Designing a minibinder against a YubB ferredoxin-like domain

The surface this binder covers is a largely hydrophobic helical face, bordered by loops and several acidic side chains. It belongs to a YubB ferredoxin-like domain-containing protein from Alphaproteobacteria, and the 64-residue minibinder meets it with its first two helices.

Target sequence: MPDCASASITIGGRVSPEQFVTLCRLIADEDLRVEDEGDIFSPESRIEGQSLQLFDHQAIGGHFPVLELWCLQNGLSYSRWCAGYSGSWLPHREVFTGNGEVVTYPANENGATVATREILDQHDSLTSLRAWFAAADVQIPPLEITADDTSSADASPRDRADKEESGDGEGEQRSELQKGNAS

Starting binder: MDPIIKKLPEILEFLKDVKDGPKELESVIEIFKDSEGFEKFKRIVKESFKDNPKFQYVLKLIDQ

This is the structural model for those sequences.
């Protein structure tokens, strides 16, 4: 038997209709449910104005690798908690806010973020520590299905030679921002 | 793309111990197909599994 633990993942952000179809397929491949002991996910389980929360009582390794990688690639926010598995890992929460870094936070078996003594020693004020908790407990935005920003608009046809390299003109500054604090 | 590069090796190591790991790797490859970072992704996958006989057929497929 592989090492399994209870896990949940909350997903949010903007997706095209085609991305939503792909997302639904990935969720179905993991047999995720919309409530702790509720129905298996279907596309109708998404509620407009809400993030999408999904559960698995026996997640292999306590995570959903394909779904999580897809979110990273498509800039979707997620928060994934998992219970511990004795001898292998402790309970934790992994957060990605659509860009930047994936950050892991210690958690307990009830999904609450906890600060270890080591975490406490890294912060020299309650304000700093509260900001750390706020990042761990960040609200995942609603999962919204929207048309492509340019899919129905005829911006300027004369610049079509620029190709579909989405990064024409504006994207380069974004890559510099991605990890500006590497030093 | 940096978050994927940091997270991907951990996930690939996990797949080595999963019963259907090669099939799961095929799914991961399909997600990254047509992405801008696919060449770097291929290098990471090949390095992670170069000494694993169970995964060699997938490594041949990734070049097709």
């Amino acid at each position: 038997m592989p090492d399994c633990a209870s896990a949940s993942i909350t997903i949010g952000g903007r997706v095209s209709p085609e991305q939503f179809v792909t997302l639904c397929r990935l969720i179905a491949d993991e047999d995720l449910r919309v409530e702790d002991e509720g129905d298996i996910f279907s596309p109708e389980s998404r509620i407009e104005g809400q993030s999408l929360q999904l559960f698995d009582h026996q997640a292999i390794g306590g995570h959903f690798p394909v779904l999580e990688l897809w979110c990273l690639q498509n800039g979707l926010s997620y928060s994934r908690w998992c219970a511990g598995y004795s001898g292998s890992w402790l309970p934790h929460r992994e957060v990605f806010t659509g860009n930047g870094e994936v950050v892991t936070y210690p958690a307990n078996e009830n999904g609450a973020t906890v600060a270890t003594r080591e975490i406490l020693d890294q912060h020299d004020s309650l304000t700093s520590l509260r900001a750390w908790f706020a990042a761990a407990d960040v609200q995942i935005p609603p999962l919204e299905i929207t048309a492509d920003d340019t899919s129905s608009a005829d911006a300027s046809p004369r610049d079509r030679a620029d190709k579909e390299e989405s990064g024409d003109g504006e994207g380069e500054q974004r890559s510099e921002l991605q990890k500006g604090n590497a030093s | 793309m940096d978050p994927i590069i940091k997270k991907l090796p951990e996930i690939l190591e996990f797949l080595k111990d999963v019963k259907d790991g090669p099939k799961e790797l095929e799914s991961v490859i399909e997600i990254f197909k047509d992405s801008e970072g696919f060449e770097k992704f291929k290098r990471i996958v090949k390095e992670s599994f170069k000494d694993n006989p169970k995964f060699q057929y997938v490594l041949k497929l990734i070049d097709q």

At the start, binder Pro3, Ile4, Lys7, Ile11 and Phe14 line helix 1, reaching from target Leu72 and Gln73 across Leu69 and Pro65 to the loop around Ile60. Binder Lys7 also forms salt bridges with target Glu68 and Glu94. From helix 2, binder Val28, Ile31 and Phe32 cover target Val66, Leu69, Trp70 and Gln73.

All structures and outcomes here are computed, and none has been checked by experiment. Each mutant is built on and compared with the parent sequence, meaning the best design up to that point.

1. P3V/K7W reduces predicted binding and is dropped. In the parent's helix 1, both residues touch target Leu72, and Lys7 pairs with the target's glutamates. Tryptophan cannot make those salt bridges, a plausible cost, but the mutant has no reliably modelled pose and neither mutation is tested alone.

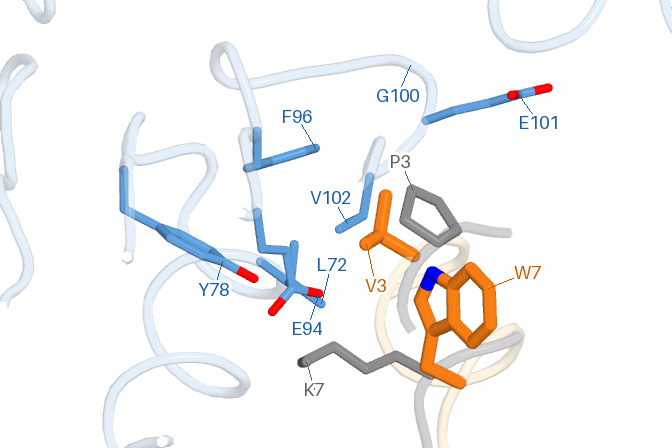
P3V/K7W, overlaid on the parent's pose near target Leu72, Glu94 and Phe96, with old side chains in gray, new ones in orange and target residues in blue. Here and below, any dashes link polar atoms that lie close in one sampled model; a bond that most other predictions lack is treated as absent in the text.

2. With K19E, predicted affinity increases, and this becomes the parent sequence. Neither side chain at this binder loop position holds a steady contact with the target. The pose shifts, but direct contacts do not explain the gain.

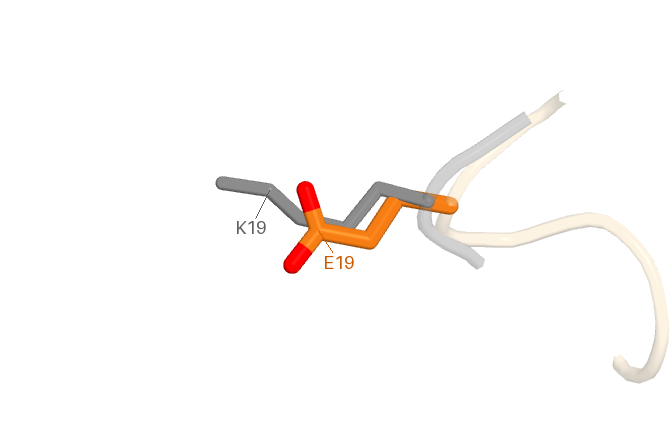
K19E, with no target residue near enough to draw.

3. D34K gives a predicted loss, so Asp34 stays. This binder loop residue has no lasting contact with the target before or after the charge reversal, leaving the cause unclear.

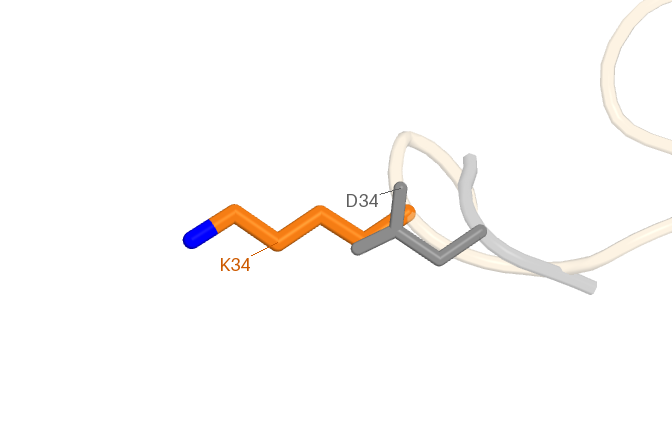
D34K, with no target residue within drawing range.

4. For K6R/K7R, predicted binding is greatly reduced, and the pair is discarded. In the parent's helix 1, Lys6 forms a salt bridge with target Glu101, and Lys7 with target Glu68 and Glu94. The mutant cannot be placed with confidence. Since the charges are preserved, arginine's larger, flat end group may fit poorly at one or both positions.

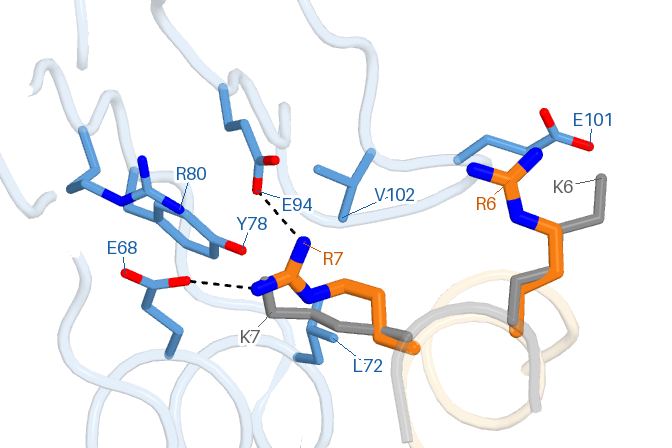
K6R/K7R beside target Glu68, Arg80, Glu94 and Glu101.

5. P3I decreases predicted affinity and is not kept. Near the start of binder helix 1, Pro3 now rests on target Phe96. Isoleucine retains that contact and adds target Leu72, Gly100, Glu101 and Val102. Touching more of the target is evidently not enough, and the contacts offer no clear reason for the loss.

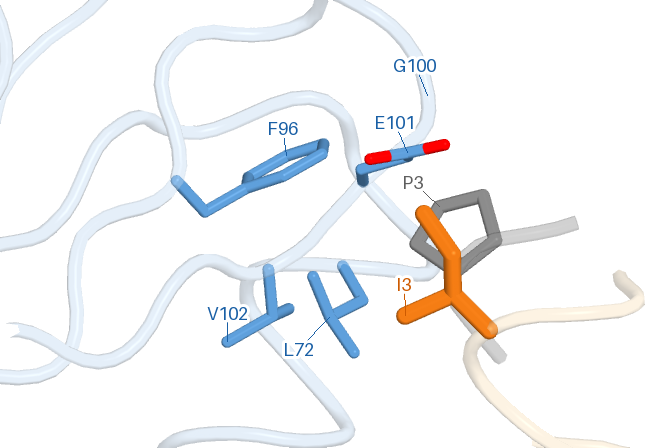
P3I among target Leu72, Phe96, Glu101 and Val102.

6. I4V/S27R brings a predicted gain, and both mutations are carried forward. In binder helix 1, Val4 keeps isoleucine's contacts with target Leu72 and Gln73. In helix 2, Arg27 retains serine's contact with target Val66 and adds salt bridges to target Asp29 and Glu30. Pairing with this acidic edge is a likely benefit, though its effect cannot be separated from that of I4V.

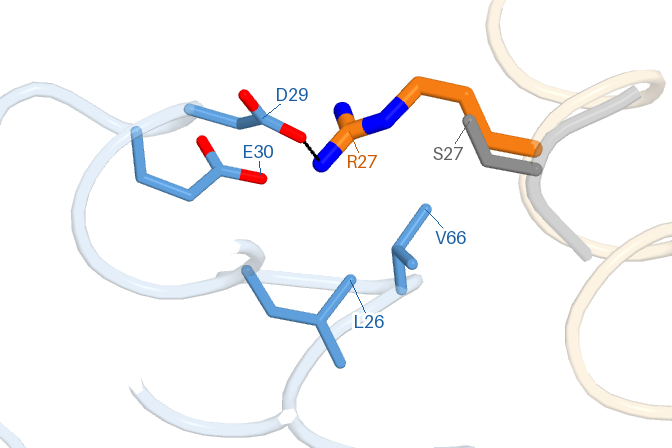
S27R with target Leu26, Asp29, Glu30 and Val66.

7. F14M/R27K improves predicted binding and becomes the parent sequence. Met14 in binder helix 1 lies against target Ile60, Gly61 and His63, as phenylalanine does, but leaves Pro65. Binder Lys27 keeps target Glu30 and Val66 while giving up Asp29. The pose shifts, bringing binder Ile11, Val18 and Ile31 onto target His63, Ile60 and Leu26, respectively. The gain may come from this overall reseating, to which either mutation could contribute.

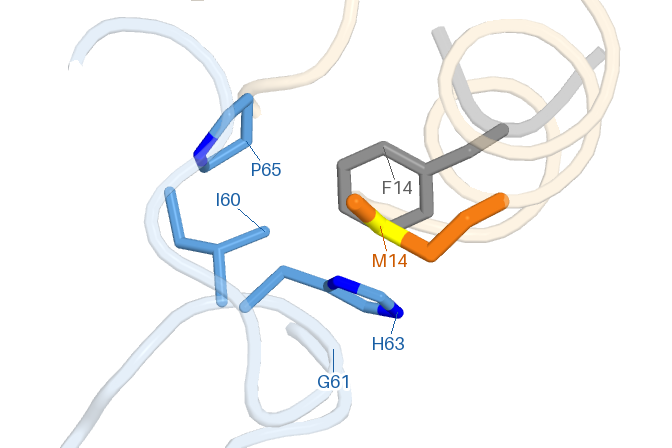
F14M beside target Ile60, Gly61, His63 and Pro65.

8. With V18Q, predicted affinity decreases, and the parent stands. Glutamine in this binder loop touches target Ile60 just as valine does. However, the pose moves: binder Met14 loses target Ile60 and Gly61, and binder Ile11 loses target His63. The cost probably lies in this neighboring packing.

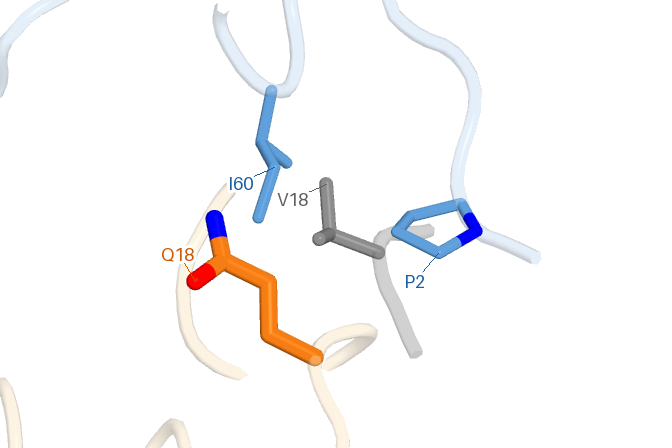
V18Q near target Pro2 and Ile60.

9. K6T/I31L is a predicted loss and is set aside. Threonine in binder helix 1 removes the salt bridge from Lys6 to target Glu101. In helix 2, Leu31 keeps target Leu26, Val66 and Trp70 but lacks isoleucine's contact with Leu69. Either missing interaction could matter.

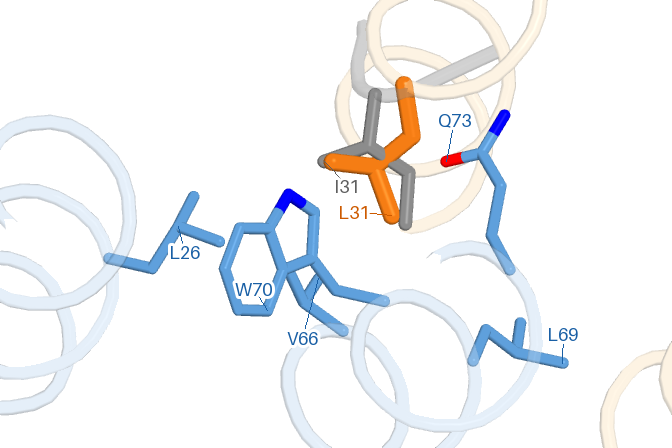
I31L with target Leu26, Val66, Leu69 and Trp70.

10. E24Q reduces predicted binding, so Glu24 remains. This residue in binder helix 2 sits close to target Glu30, a like charge, but also leans on target Pro65. Glutamine removes the charge, leaves Pro65 and only grazes target Val66. Meanwhile binder Met14 gains target Pro65, and binder Ile31 loses target Leu26. The altered packing may outweigh any relief from repulsion.

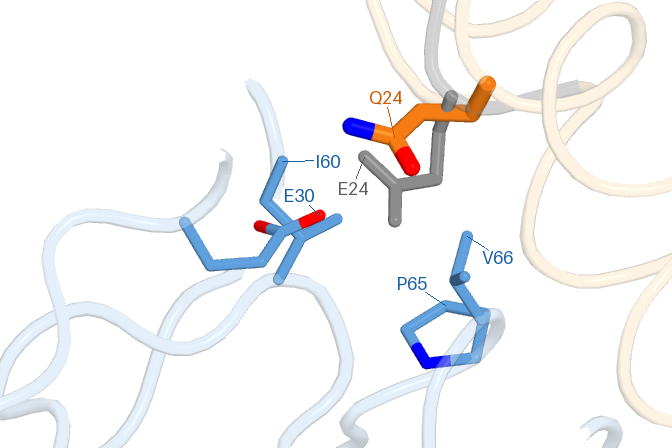
E24Q near target Glu30, Pro65 and Val66.

11. P3I, made on the current parent sequence, increases predicted affinity and is kept. Binder residue 3 trades target Phe96 for Leu72, a good chemical match for isoleucine. Binder Val18 gains target Asp3 and binder Val28 gains target Pro65, while binder Ile31 leaves target Leu26. The same mutation is unfavorable in mutant 5, where it also presses on the target's Gly100 to Val102 loop, so its value seems to depend on how the rest of the binder sits.

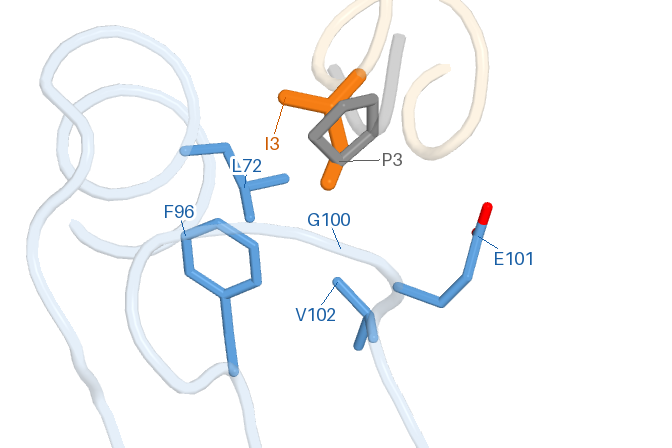
P3I with target Leu72, Phe96 and Gly100 to Val102.

12. I11L/K27R produces a large predicted loss and is dropped. Leu11 in binder helix 1 touches target His63, Pro65 and Leu69, just like isoleucine, while arginine moves the salt bridge at binder position 27 from target Glu30 to Asp29. Binder Glu24 and Val28 both lose target Pro65, binder Val18 loses target Asp3, and binder Ile3 picks up target Glu101 and Val102. Arg27 is part of a gain in mutant 6, which casts some suspicion on leucine's shape, but the background differs.

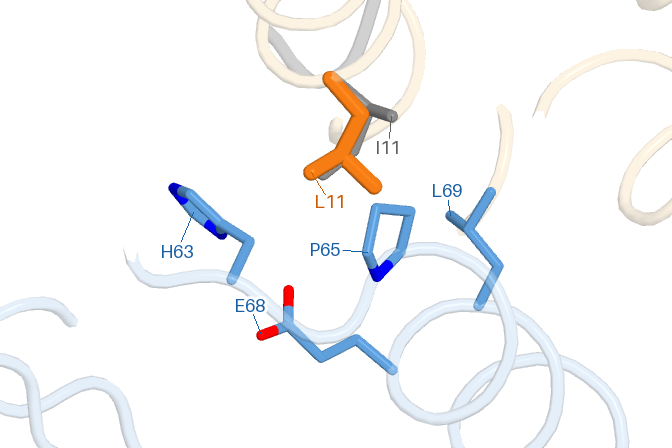
I11L among target His63, Pro65, Glu68 and Leu69.

13. With L8G/D17E, predicted affinity decreases sharply, and neither helix 1 mutation is kept. Binder residue 8 only brushes target Leu69 in either form. Binder Glu17 meets target Pro2, whereas aspartate just skims target Asp3. Elsewhere, binder Lys7, Ile11 and Val18 lose target Leu69, His63 and Asp3, respectively, although binder Ile3 and Ile31 gain contacts. Glycine may destabilize the helix or remove support within the binder, but it is not tested alone.

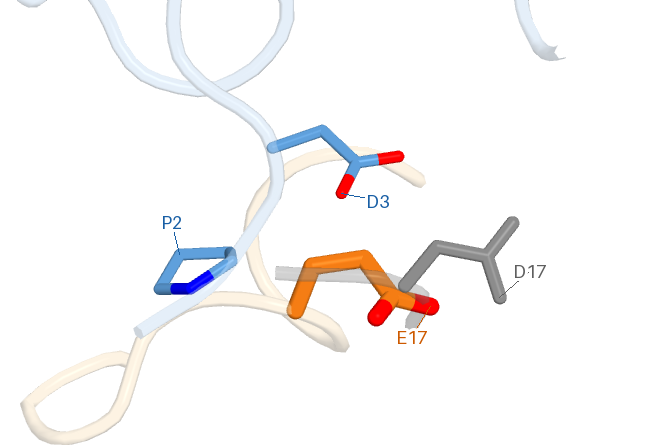
D17E next to target Pro2 and Asp3.

14. V18Q/I31V improves predicted binding and becomes the parent sequence. Binder Gln18 keeps valine's contacts with target Asp3 and Ile60 and adds a hydrogen bond to the Asp3 backbone. Its neighbor Glu19 now hydrogen bonds to the backbone of target Met1. In helix 2, the shorter Val31 largely withdraws from target Val66 and Trp70, and binder Ile11 loses target Leu69. The new bonds may outweigh the lost packing. Since V18Q alone is a loss in mutant 8, the difference could reflect I31V, the intervening P3I, or both.

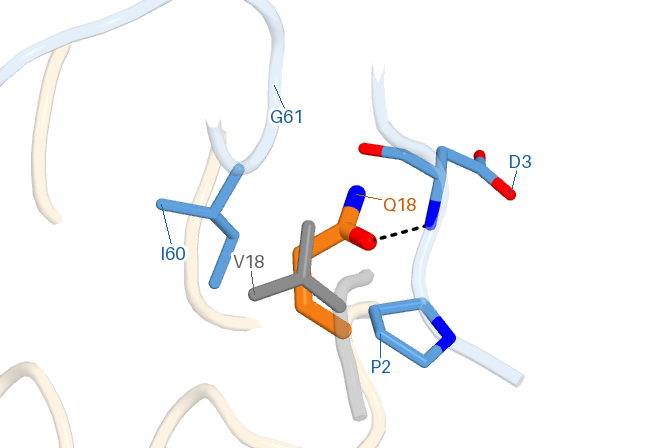
V18Q with target Pro2, Asp3, Ile60 and Gly61.

15. V28I leaves predicted binding essentially unchanged, and Val28 stays. The larger side chain in binder helix 2 keeps target Pro65 and also reaches Leu69. There appears to be room for the extra carbon, but little to gain from it.

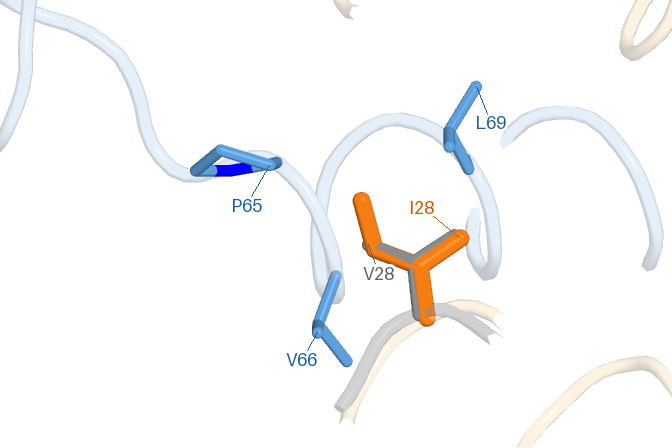
V28I beside target Pro65, Val66 and Leu69.

16. V4W gives a predicted loss and is not adopted. Val4 in binder helix 1 nestles against target Leu69, Leu72 and Gln73, and tryptophan replaces that packing with a hydrogen bond to Gln73. Binder Lys7 gains a salt bridge to target Glu68, but the distant binder Glu19 loses its hold on target Met1. The bulky ring may disturb the fit along the whole helix.

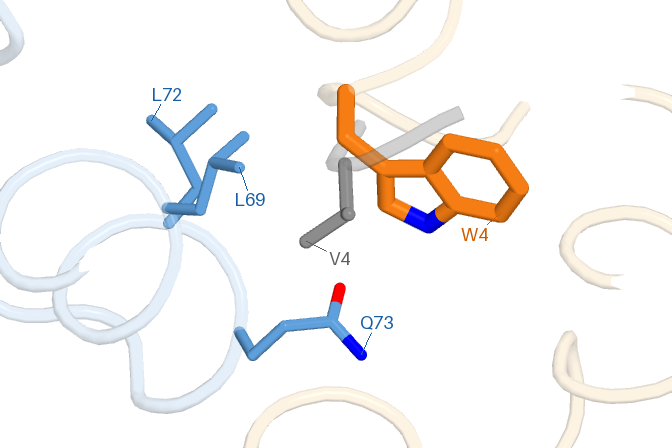
V4W near target Leu69, Leu72 and Gln73.

17. For L8F/F32Y, predicted binding is greatly reduced, and the parent stands. Phe8 in binder helix 1 settles against target Leu69, which leucine hardly reaches, while Tyr32 in helix 2 loses Leu69 and keeps target Gln73. Binder Ile11 loses target His63, binder Glu24 loses target Pro65, and binder Ile3 gains target Glu101 and Val102. Either the added ring or the new hydroxyl could be upsetting the fit around this hydrophobic patch.

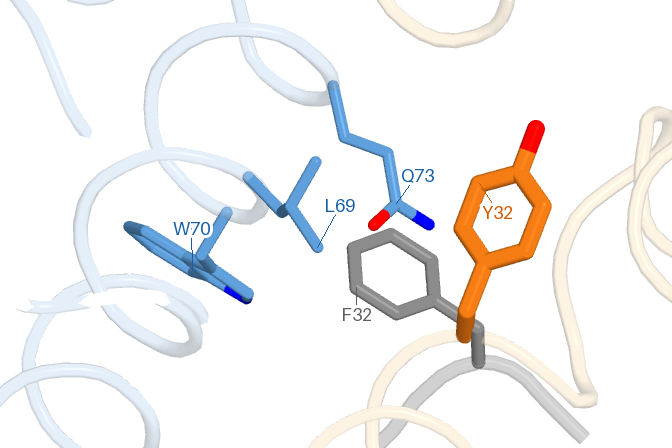
F32Y with target Leu69, Trp70 and Gln73.

The best design is mutant 14, which carries P3I/I4V/F14M/V18Q/K19E/S27K/I31V relative to the start. Its predicted binding is greatly improved, and its interface is modelled with confidence.

Final binder: MDIVIKKLPEILEMLKDQEDGPKELEKVIEVFKDSEGFEKFKRIVKESFKDNPKFQYVLKLIDQ

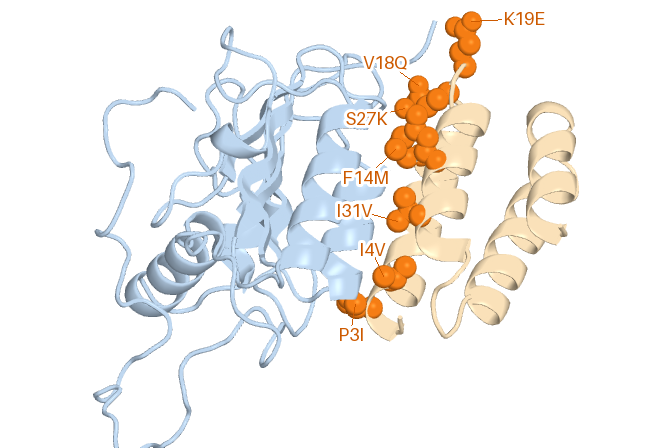
The final complex, with the target in pale blue, the binder in pale orange and side chains that differ from the start as orange spheres.

The predictions favor moderately sized hydrophobic side chains along binder helix 1: Ile3 on target Leu72 and Phe96, Val4 on target Leu69 and Leu72, Ile11 on target His63 and Pro65, and Met14 on the target's Ile60 loop. From binder helix 2, valine or isoleucine at position 28 covers target Pro65, and Phe32 covers target Leu69 and Gln73.

Around this center, they favor lysines at binder positions 6, 7 and 27, paired with target Glu101, Glu94 and Glu30, respectively. In the final background, the binder's polar Gln18 and Glu19 bond to the target's N-terminal backbone, and binder Glu24 stays on target Pro65 despite a nearby like charge.

The predictions disfavor tryptophan at binder position 4, glutamine at 24 and lysine at 34. On the weaker evidence of paired mutations, they also argue against replacing binder Lys6, Lys7, Leu8, Ile11 or Phe32. Added contacts alone are a poor guide on this surface, so judge each side chain by how the whole binder sits with it in place.